Side-chain changes in a nanobody designed against chorismate mutase

The target is chorismate mutase from Burkholderiales.

Target sequence: MTRAIEKVKPCQDMQDVRGAINALDDVLVPLLVERVAYMTQAARIKQRASQVRDEARIEDIVRRVRQAALREGGDSDVIEQIYRSMMEACIAFEEREFVRLRETSNQGEGA

Starting nanobody, numbered sequentially like the target: QVQLVQSGGGLVQAGGSLRLSCAASVRLSDLFVMGWYRQAPGKQRELVADIFLSGNIYYADSGKGRFTISRDNAKNTVYLQMNRLKPEDTAVYYCHALDAETAESLAWGQGTQVTVSS

Co-folded model of the target and the binder:
């Protein structure tokens, strides 16, 4: 199995670097859209607002992605930093979805 | 029972500023979110801004960059600072609160008229 780090090709200039990054973002963005969309389902399923932020789950995800980064030959500290920032954005989005889904239940736009 | 008492509002010329206040009869830590909504004549009530118990803030597009929501936990009060007001901002503004445990609507403020003249 080819590790992710082994797929990185030598670049001759910044045009090569930017082209490679753009191609990776074309793959990453659809995956991130899908991941964020699961926050809407989490918001629907959770019963109390206090459940939106789950510190034990956050630390479990960090452990898993650090291990995955190491298996792929990457920098686990950098991947953790990215994931913690992403999870904060997802939690904020989940809070908004928690409210939105219950506005419909509570008489439309909060009336 | 939760009560939300609003103050502020009034008539202002385009480009001007107003600050709305909403005082809650309970601690803000008992509320999942407090927010500001507005309703212009003949239109549906729409979200303007939310501030969550977590401290996260959301702004609707209509006021983004011009409006700032904030809170003072010691006074159990949430504020909406509205700058660079436009005639399109003319509406009755309402504060709203959701319960921290159940996420149910607890209360609406009484409403305050904001009128922006050209």
């Amino acid at each position: 199995m080819t590790r992710a780090i082994e797929k990185v090709k030598p670049c001759q200039d910044m045009q090569d670097v930017r082209g490679a990054i753009n191609a990776l973002d074309d793959v990453l963005v659809p995956l991130l859209v899908e991941r964020v969309a699961y926050m809407t389902q989490a918001a629907r399923i959770k019963q109390r607002a206090s459940q939106v932020r789950d510190e034990a789950r956050i630390e479990d995800i960090v452990r898993r992605v650090r291990q995955a980064a190491l298996r792929e030959g990457g920098d686990s500290d950098v991947i953790e930093q990215i994931y913690r920032s992403m999870m904060e954005a997802c939690i904020a989005f989940e809070e908004r979805e928690f409210v939105r889904l219950r506005e419909t239940s509570n008489q439309g736009e909060g009336a | 029972q939760v009560q939300l008492v609003q103050s502020g509002g009034g008539l202002v010329q385009a480009g001007g500023s107003l600050r709305l206040s909403c005082a809650a009869s309970v601690r803000l830590s008992d509320l999942f979110v407090m927010g500001w909504y507005r309703q212009a004549p003949g239109k549906q009530r729409e979200l303007v801004a939310d501030i969550f118990l977590s401290g996260n803030i959301y702004y609707a597009d209509s006021g983004k960059g011009r409006f700032t929501i904030s809170r003072d936990n010691a006074k159990n009060t949430v504020y909406l600072q509205m700058n660079r007001l436009k005639p399109e901002d003319t509406a009755v503004y309402y504060c709203h609160a959701l319960d921290a445990e159940t996420a149910e609507s607890l209360a609406w403020g009484q409403g305050t008229q904001v009128t922006v003249s050209s």

All structures here are predictions, and effects on binding are computed from them rather than measured.

1. In terms of binding the target, E104D presumably makes the binder superior to the starting design. Glu104, in CDR3, only grazes target Asn106, and the shorter aspartate holds no steady contact. The benefit may come from an accompanying shift in pose: binder Phe32, Val33 and Tyr37 gain packing on target Val52, Val99 and Glu103, respectively, while binder Leu98 leaves Val99 and Ala103 leaves Phe98. This variant becomes the working design.

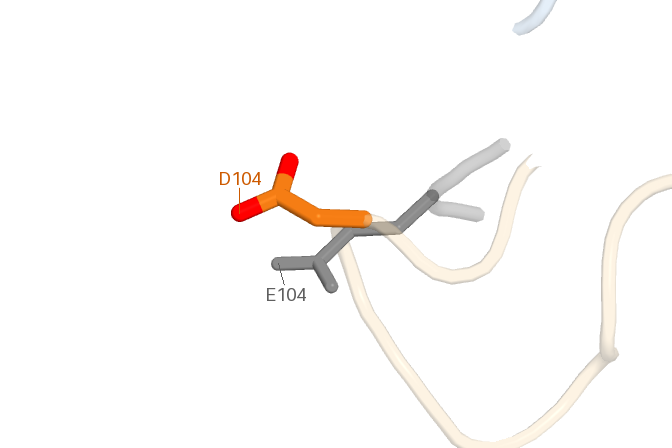
E104D with the old binder laid onto the new pose, old side chain gray and new orange; target residues, blue in the close-ups, are too distant to appear. Each close-up shows one of several predicted models, with close polar atoms joined by dashes; some don't hold up in repeat predictions, and the text doesn't count them.

2. Predicted affinity for the A103T and L106T variant stays about the same. In CDR3, threonine turns the marginal contacts of Ala103 into a hydrogen bond to the backbone of target Gln47 and packing on Phe98 and Arg102. The smaller Thr106, however, largely gives up leucine's packing on target Glu103 and Asn106. Gain and loss may cancel, or both may matter little. Neither change is kept.

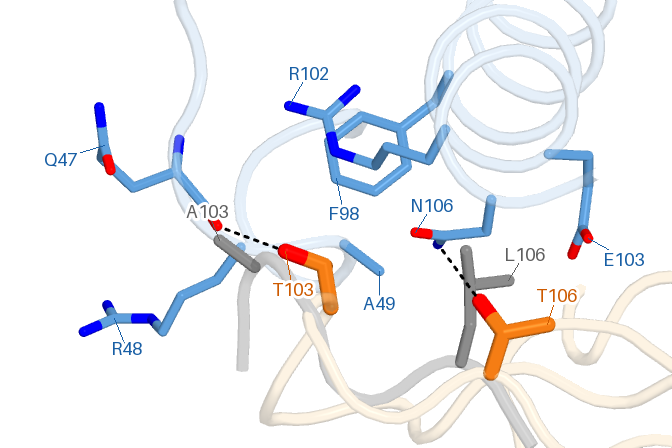
A103T and L106T with target Gln47, Phe98, Arg102, Glu103 and Asn106.

3. Together, F52W, N56G and T102Q render the binder far less potent in prediction. The variant cannot be placed on the target with confidence. In the working design, CDR2 Phe52 rests on target Glu95, Arg96 and Val99, and Asn56 hydrogen-bonds to Glu95, while CDR3 Thr102 has no stable partner. Tryptophan may be too bulky, and glycine has no side chain to offer that bond, but the effects cannot be separated.

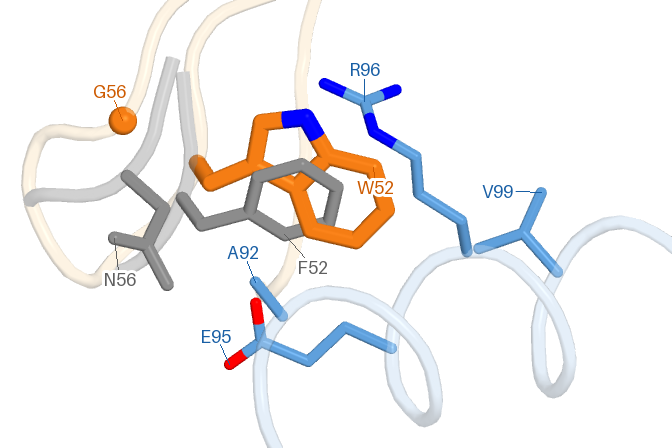
F52W and N56G with target Ala92, Glu95, Arg96 and Val99.

4. F32M presumably makes the binder far inferior to the working design. Phe32, in CDR1, lies against target Ala49, Val52, Glu95, Phe98 and Val99, and methionine loses Val52 and Glu95. The pose shifts: binder Val33 leaves target Val99, Leu98 moves from Phe98 to Val99, and Ala100 loses its backbone bond to Ser50. New contacts from binder Asn56 to Ala92 and Glu101 to Ala49 do not compensate. This single change suggests that the largely nonpolar patch needs a broad, rigid ring, which a flexible chain cannot mimic.

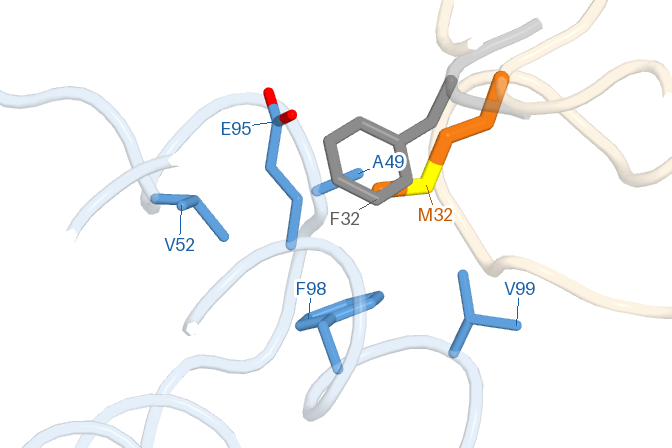
F32M with target Ala49, Val52, Glu95, Phe98 and Val99.

5. With F52M and D99E, predicted affinity goes down. Met52 reaches the same target residues as the phenylalanine (Glu95, Arg96 and Val99), and CDR3 position 99 merely brushes target Ala49 with either acid. The contacts therefore do not explain the decline, although a flat ring may fit more closely than methionine. The working design stands.

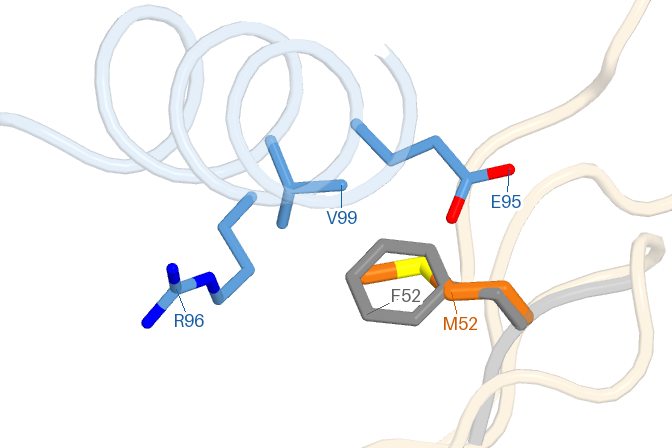
F52M with target Glu95, Arg96 and Val99.

6. A100L and D104N render the binder more potent, according to the model. Ala100 in CDR3 forms only backbone-to-backbone hydrogen bonds, with target Ala49 and Ser50. Leucine retains the bond to Ala49 and adds packing against both residues. Meanwhile the neutral amide of Asn104 hydrogen-bonds to target Arg102, where aspartate had no lasting contact. Either gain could be responsible, and both changes enter the working design.

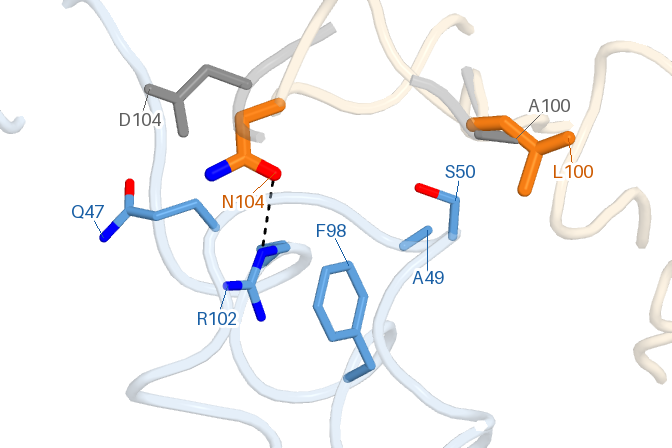
A100L and D104N with target Ala49, Ser50 and Arg102.

7. For binding the target, F32S with L100F is expected to be far inferior to the working design. No reliable complex emerges. Serine is too small and polar to replace the Phe32 ring across the patch around target Phe98, and phenylalanine may fit poorly where Leu100 meets target Ala49 and Ser50. Given trial 4, losing the ring at position 32 could alone be enough.

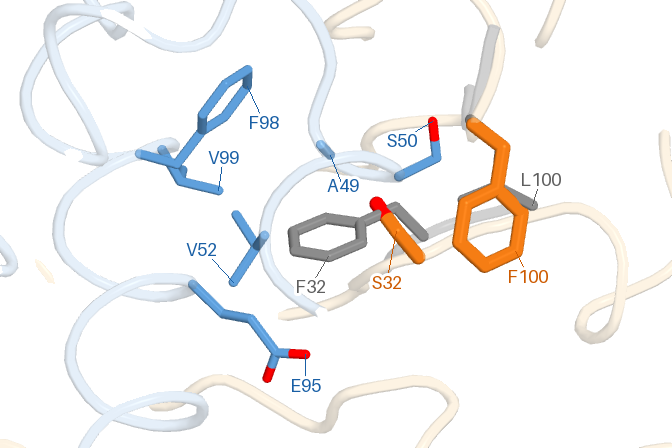
F32S and L100F with target Ala49, Ser50, Val52, Glu95, Phe98 and Val99.

8. Predicted affinity for the S105Y variant is essentially unchanged. Neither serine nor tyrosine at this CDR3 position engages the target steadily, so the added ring apparently finds no surface to cover. The change is not retained.

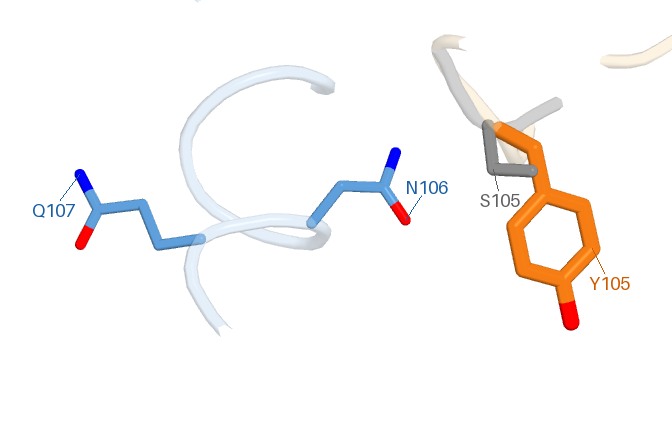
S105Y with target Asn106 and Gln107.

9. L100E, E101W and S105N leave the binder less potent in the model. Glu100 still touches target Ser50 but loses both the packing and the backbone bond to Ala49. Binder Glu101 had formed a salt bridge with target Arg48 and a hydrogen bond to Ser50, whereas uncharged tryptophan only skims them. Position 105 stays free, and binder Ala103 gains packing on target Arg102. A weaker hold on the Arg48 to Ser50 stretch is the likely cost, and the changes are dropped.

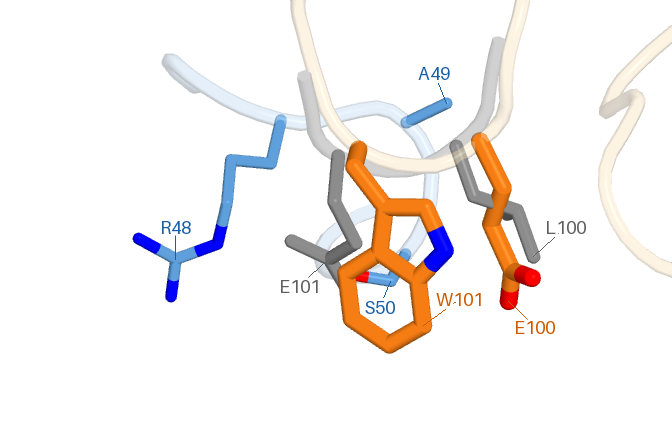
L100E and E101W with target Arg48, Ala49 and Ser50.

10. The combination of F32L, S54V and L100I presumably binds far worse than the working design. Its position on the target is too uncertain to read new contacts from. Leucine removes the aromatic ring at position 32, valine removes the hydroxyl through which CDR2 Ser54 bonds to target Glu95, and isoleucine branches close to the backbone that pairs with target Ala49. Any of these could contribute.

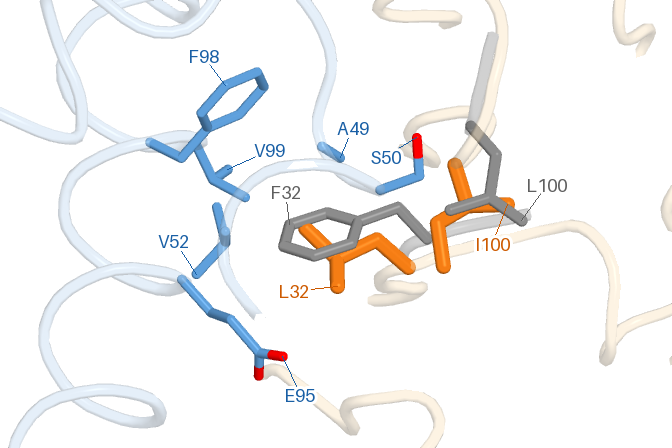
F32L and L100I with target Ala49, Ser50, Val52, Glu95, Phe98 and Val99.

11. Predicted affinity falls sharply with S54K and N104L. Despite its complementary charge, Lys54 hardly reaches target Glu95, and the serine's hydrogen bond disappears, perhaps because only a short donor fits. Leu104 exchanges the bond to target Arg102 for a backbone bond to Asn106. Binder Leu100 also stops packing on target Ala49, though Ala103 gains Arg102. With two polar contacts removed at once, neither can be singled out.

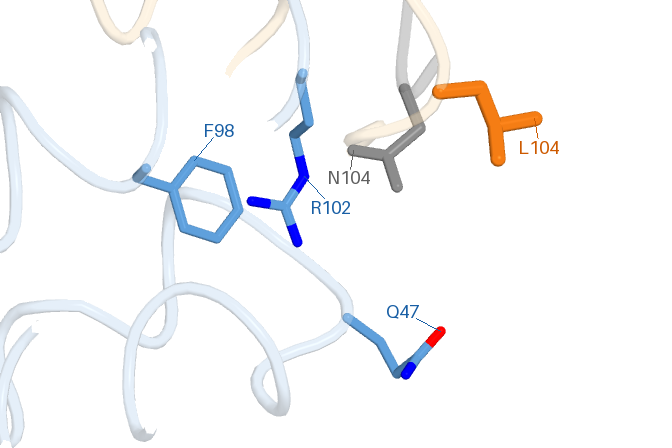
N104L with target Gln47, Phe98 and Arg102.

12. L106T renders the binder neither more nor less potent in prediction. Leucine's packing on target Glu103 gives way to a hydrogen bond between threonine and target Asn106. This polar edge of the site seems to accept either kind of contact, and the working design keeps leucine.

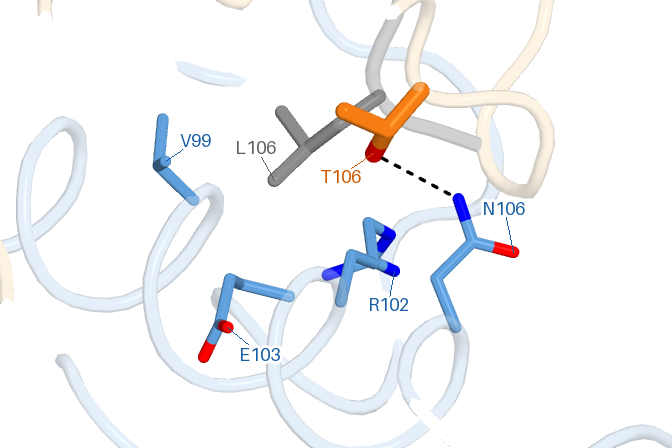
L106T with target Val99, Arg102, Glu103 and Asn106.

13. S54T, L100Y and L106A presumably make the binder far inferior to the working design. Thr54 preserves the hydrogen bond to target Glu95, but Tyr100 loses its hold on Ala49, touching only Ser50, and Ala106 no longer reaches Glu103. Binder Phe32 also loses target Val52 and Glu101 its bond to Ser50, while Ala103 gains Phe98. A bulky ring at position 100 may unseat the loop, although this is not tested alone.

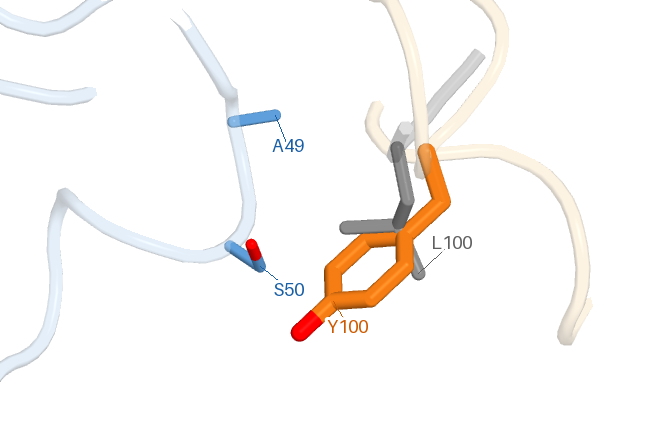
L100Y with target Ala49 and Ser50.

14. Predicted affinity for the F32Y, L98D and S105A variant drops steeply. The binder adopts a different pose, in which Tyr32 hydrogen-bonds to target Glu95 and gains Ser50 and Arg53 but abandons Val52, Phe98 and Val99. In CDR3, Asp98 trades leucine's packing on target Phe98 for a salt bridge to Arg48 and a bond to the Ala49 backbone. Ala105 makes no steady contact. The new polar bonds apparently cannot repay the lost nonpolar packing.

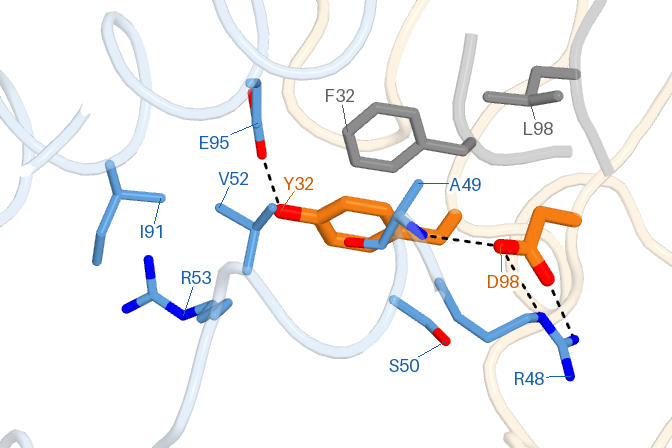
F32Y and L98D with target Arg48, Ala49, Ser50, Val52, Arg53 and Glu95.

15. F52S renders the binder much less potent by prediction. No dependable pose is found once serine replaces the ring lying across target Glu95, Arg96 and Val99. Because the change is made alone, it indicates that CDR2 position 52 is essential to the modelled interface, probably by covering valine and the aliphatic stems of the two charged residues.

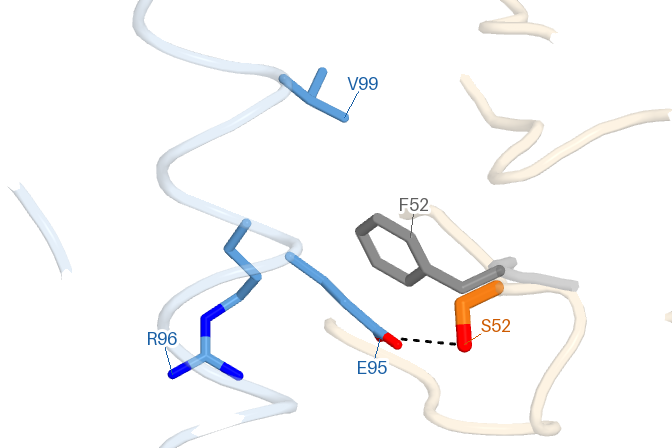
F52S with target Glu95, Arg96 and Val99.

16. In terms of binding, T102D, A103S and S105E presumably make the binder superior to the working design. Ala103 had no steady contact, but Ser103 nestles against target Arg48, Ala49 and Phe98, hydrogen-bonds to the Ala49 backbone, and bonds to Arg102 through its own backbone. Framework Arg45 gains a salt bridge to target Glu103. Binder positions 102 and 105 remain unengaged, making serine the most visible contributor, though the added negative charge may also matter. All three changes are carried forward.

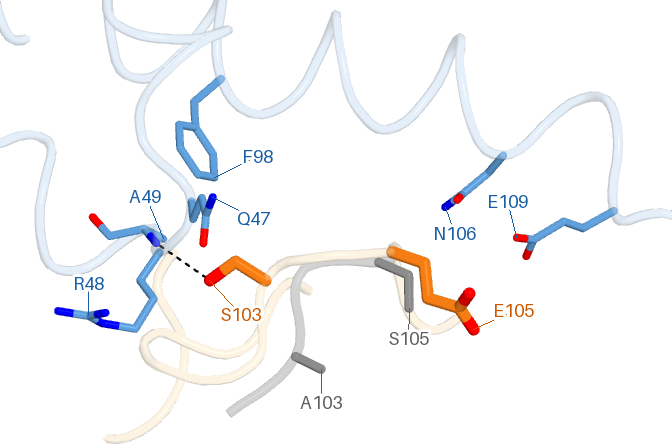
A103S and S105E, with the old binder laid onto the new pose, beside target Gln47, Arg48, Ala49 and Phe98.

17. Predicted affinity goes down with L100A, S103A and L106F. Ala100 loses leucine's packing and keeps only the backbone bond to target Ser50, while Ala103 keeps only its backbone bond to Arg102. Phe106 extends packing from target Arg102 and Glu103 to Val99, but this seems insufficient to offset two shortened side chains. The working design is unchanged.

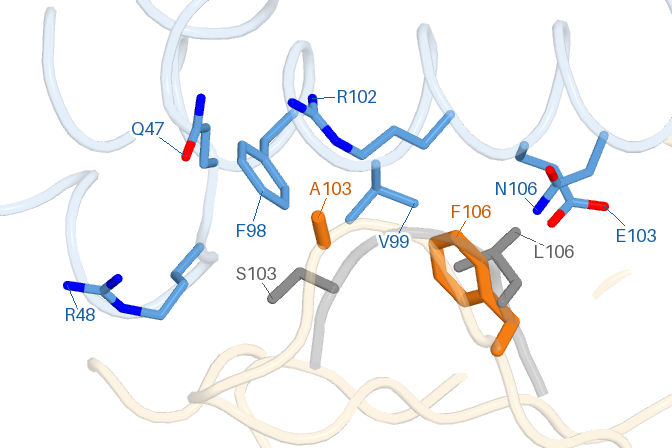
S103A and L106F with target Arg48, Phe98, Val99, Arg102 and Glu103.

18. L98M, E101K and S103D are expected to render the binder less potent. Met98 keeps target Phe98 and adds Arg102, but Lys101, now sharing the charge of target Arg48, loses the salt bridge and the bond to Ser50. Asp103 retains none of serine's contacts. Binder Leu100 loses both backbone bonds and Arg45 its salt bridge. New contacts from binder His96 to target Glu103, and from Asn104 to Gln47 and Arg48, apparently do not make up for these losses.

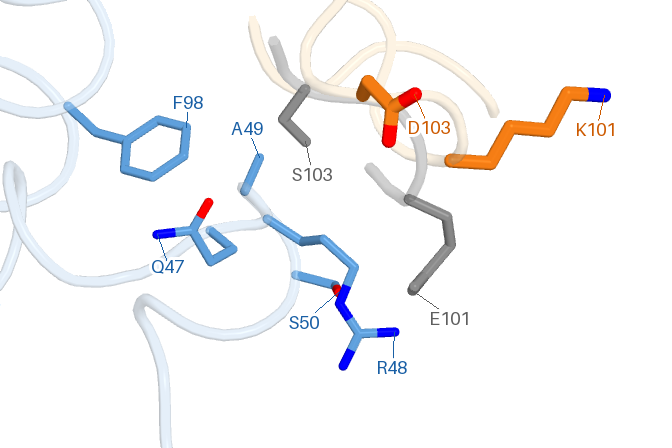
S103D and E101K with target Gln47, Arg48, Ala49, Ser50 and Phe98.

The best design overall is that of trial 16, which carries A100L, T102D, A103S, E104N and S105E relative to the start. It is predicted to bind far better than the starting nanobody, with a confidently modelled interface.

Final sequence: QVQLVQSGGGLVQAGGSLRLSCAASVRLSDLFVMGWYRQAPGKQRELVADIFLSGNIYYADSGKGRFTISRDNAKNTVYLQMNRLKPEDTAVYYCHALDLEDSNELAWGQGTQVTVSS

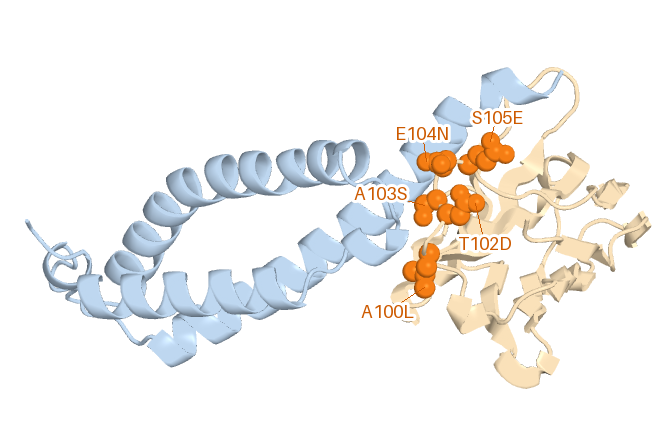
The final complex, target pale blue and binder pale orange, with side chains that differ from the start as orange spheres.

The predictions favor an interface built on two phenylalanines. Binder Phe32 covers target Ala49, Val52, Glu95, Phe98 and Val99, and Phe52 lies across Glu95, Arg96 and Val99, with Val33, Tyr58 and Leu98 adding packing nearby. Single changes support these two rings directly, and every variant replacing either fares worse. Beside them, target Glu95 appears to suit short hydrogen-bond donors such as binder Ser54 and Asn56.

The preferences in CDR3 are less certain, since they come mostly from combined changes. Along target Arg48 to Ser50, the models favor leucine at binder position 100, with its backbone bonds intact, an acid at 101 and a small hydroxyl side chain at 103. Asparagine at 104 accompanies an improvement, though its bond to target Arg102 does not persist in the final model. Framework Tyr37, Arg45 and Trp108 meet target Glu103, while binder position 105 tolerates tyrosine and 106 threonine. The predictions argue against losing either phenylalanine, placing aromatic or charged residues at 100, removing the acid at 101, putting lysine at 54, or trading the packing on target Phe98 for polar bonds.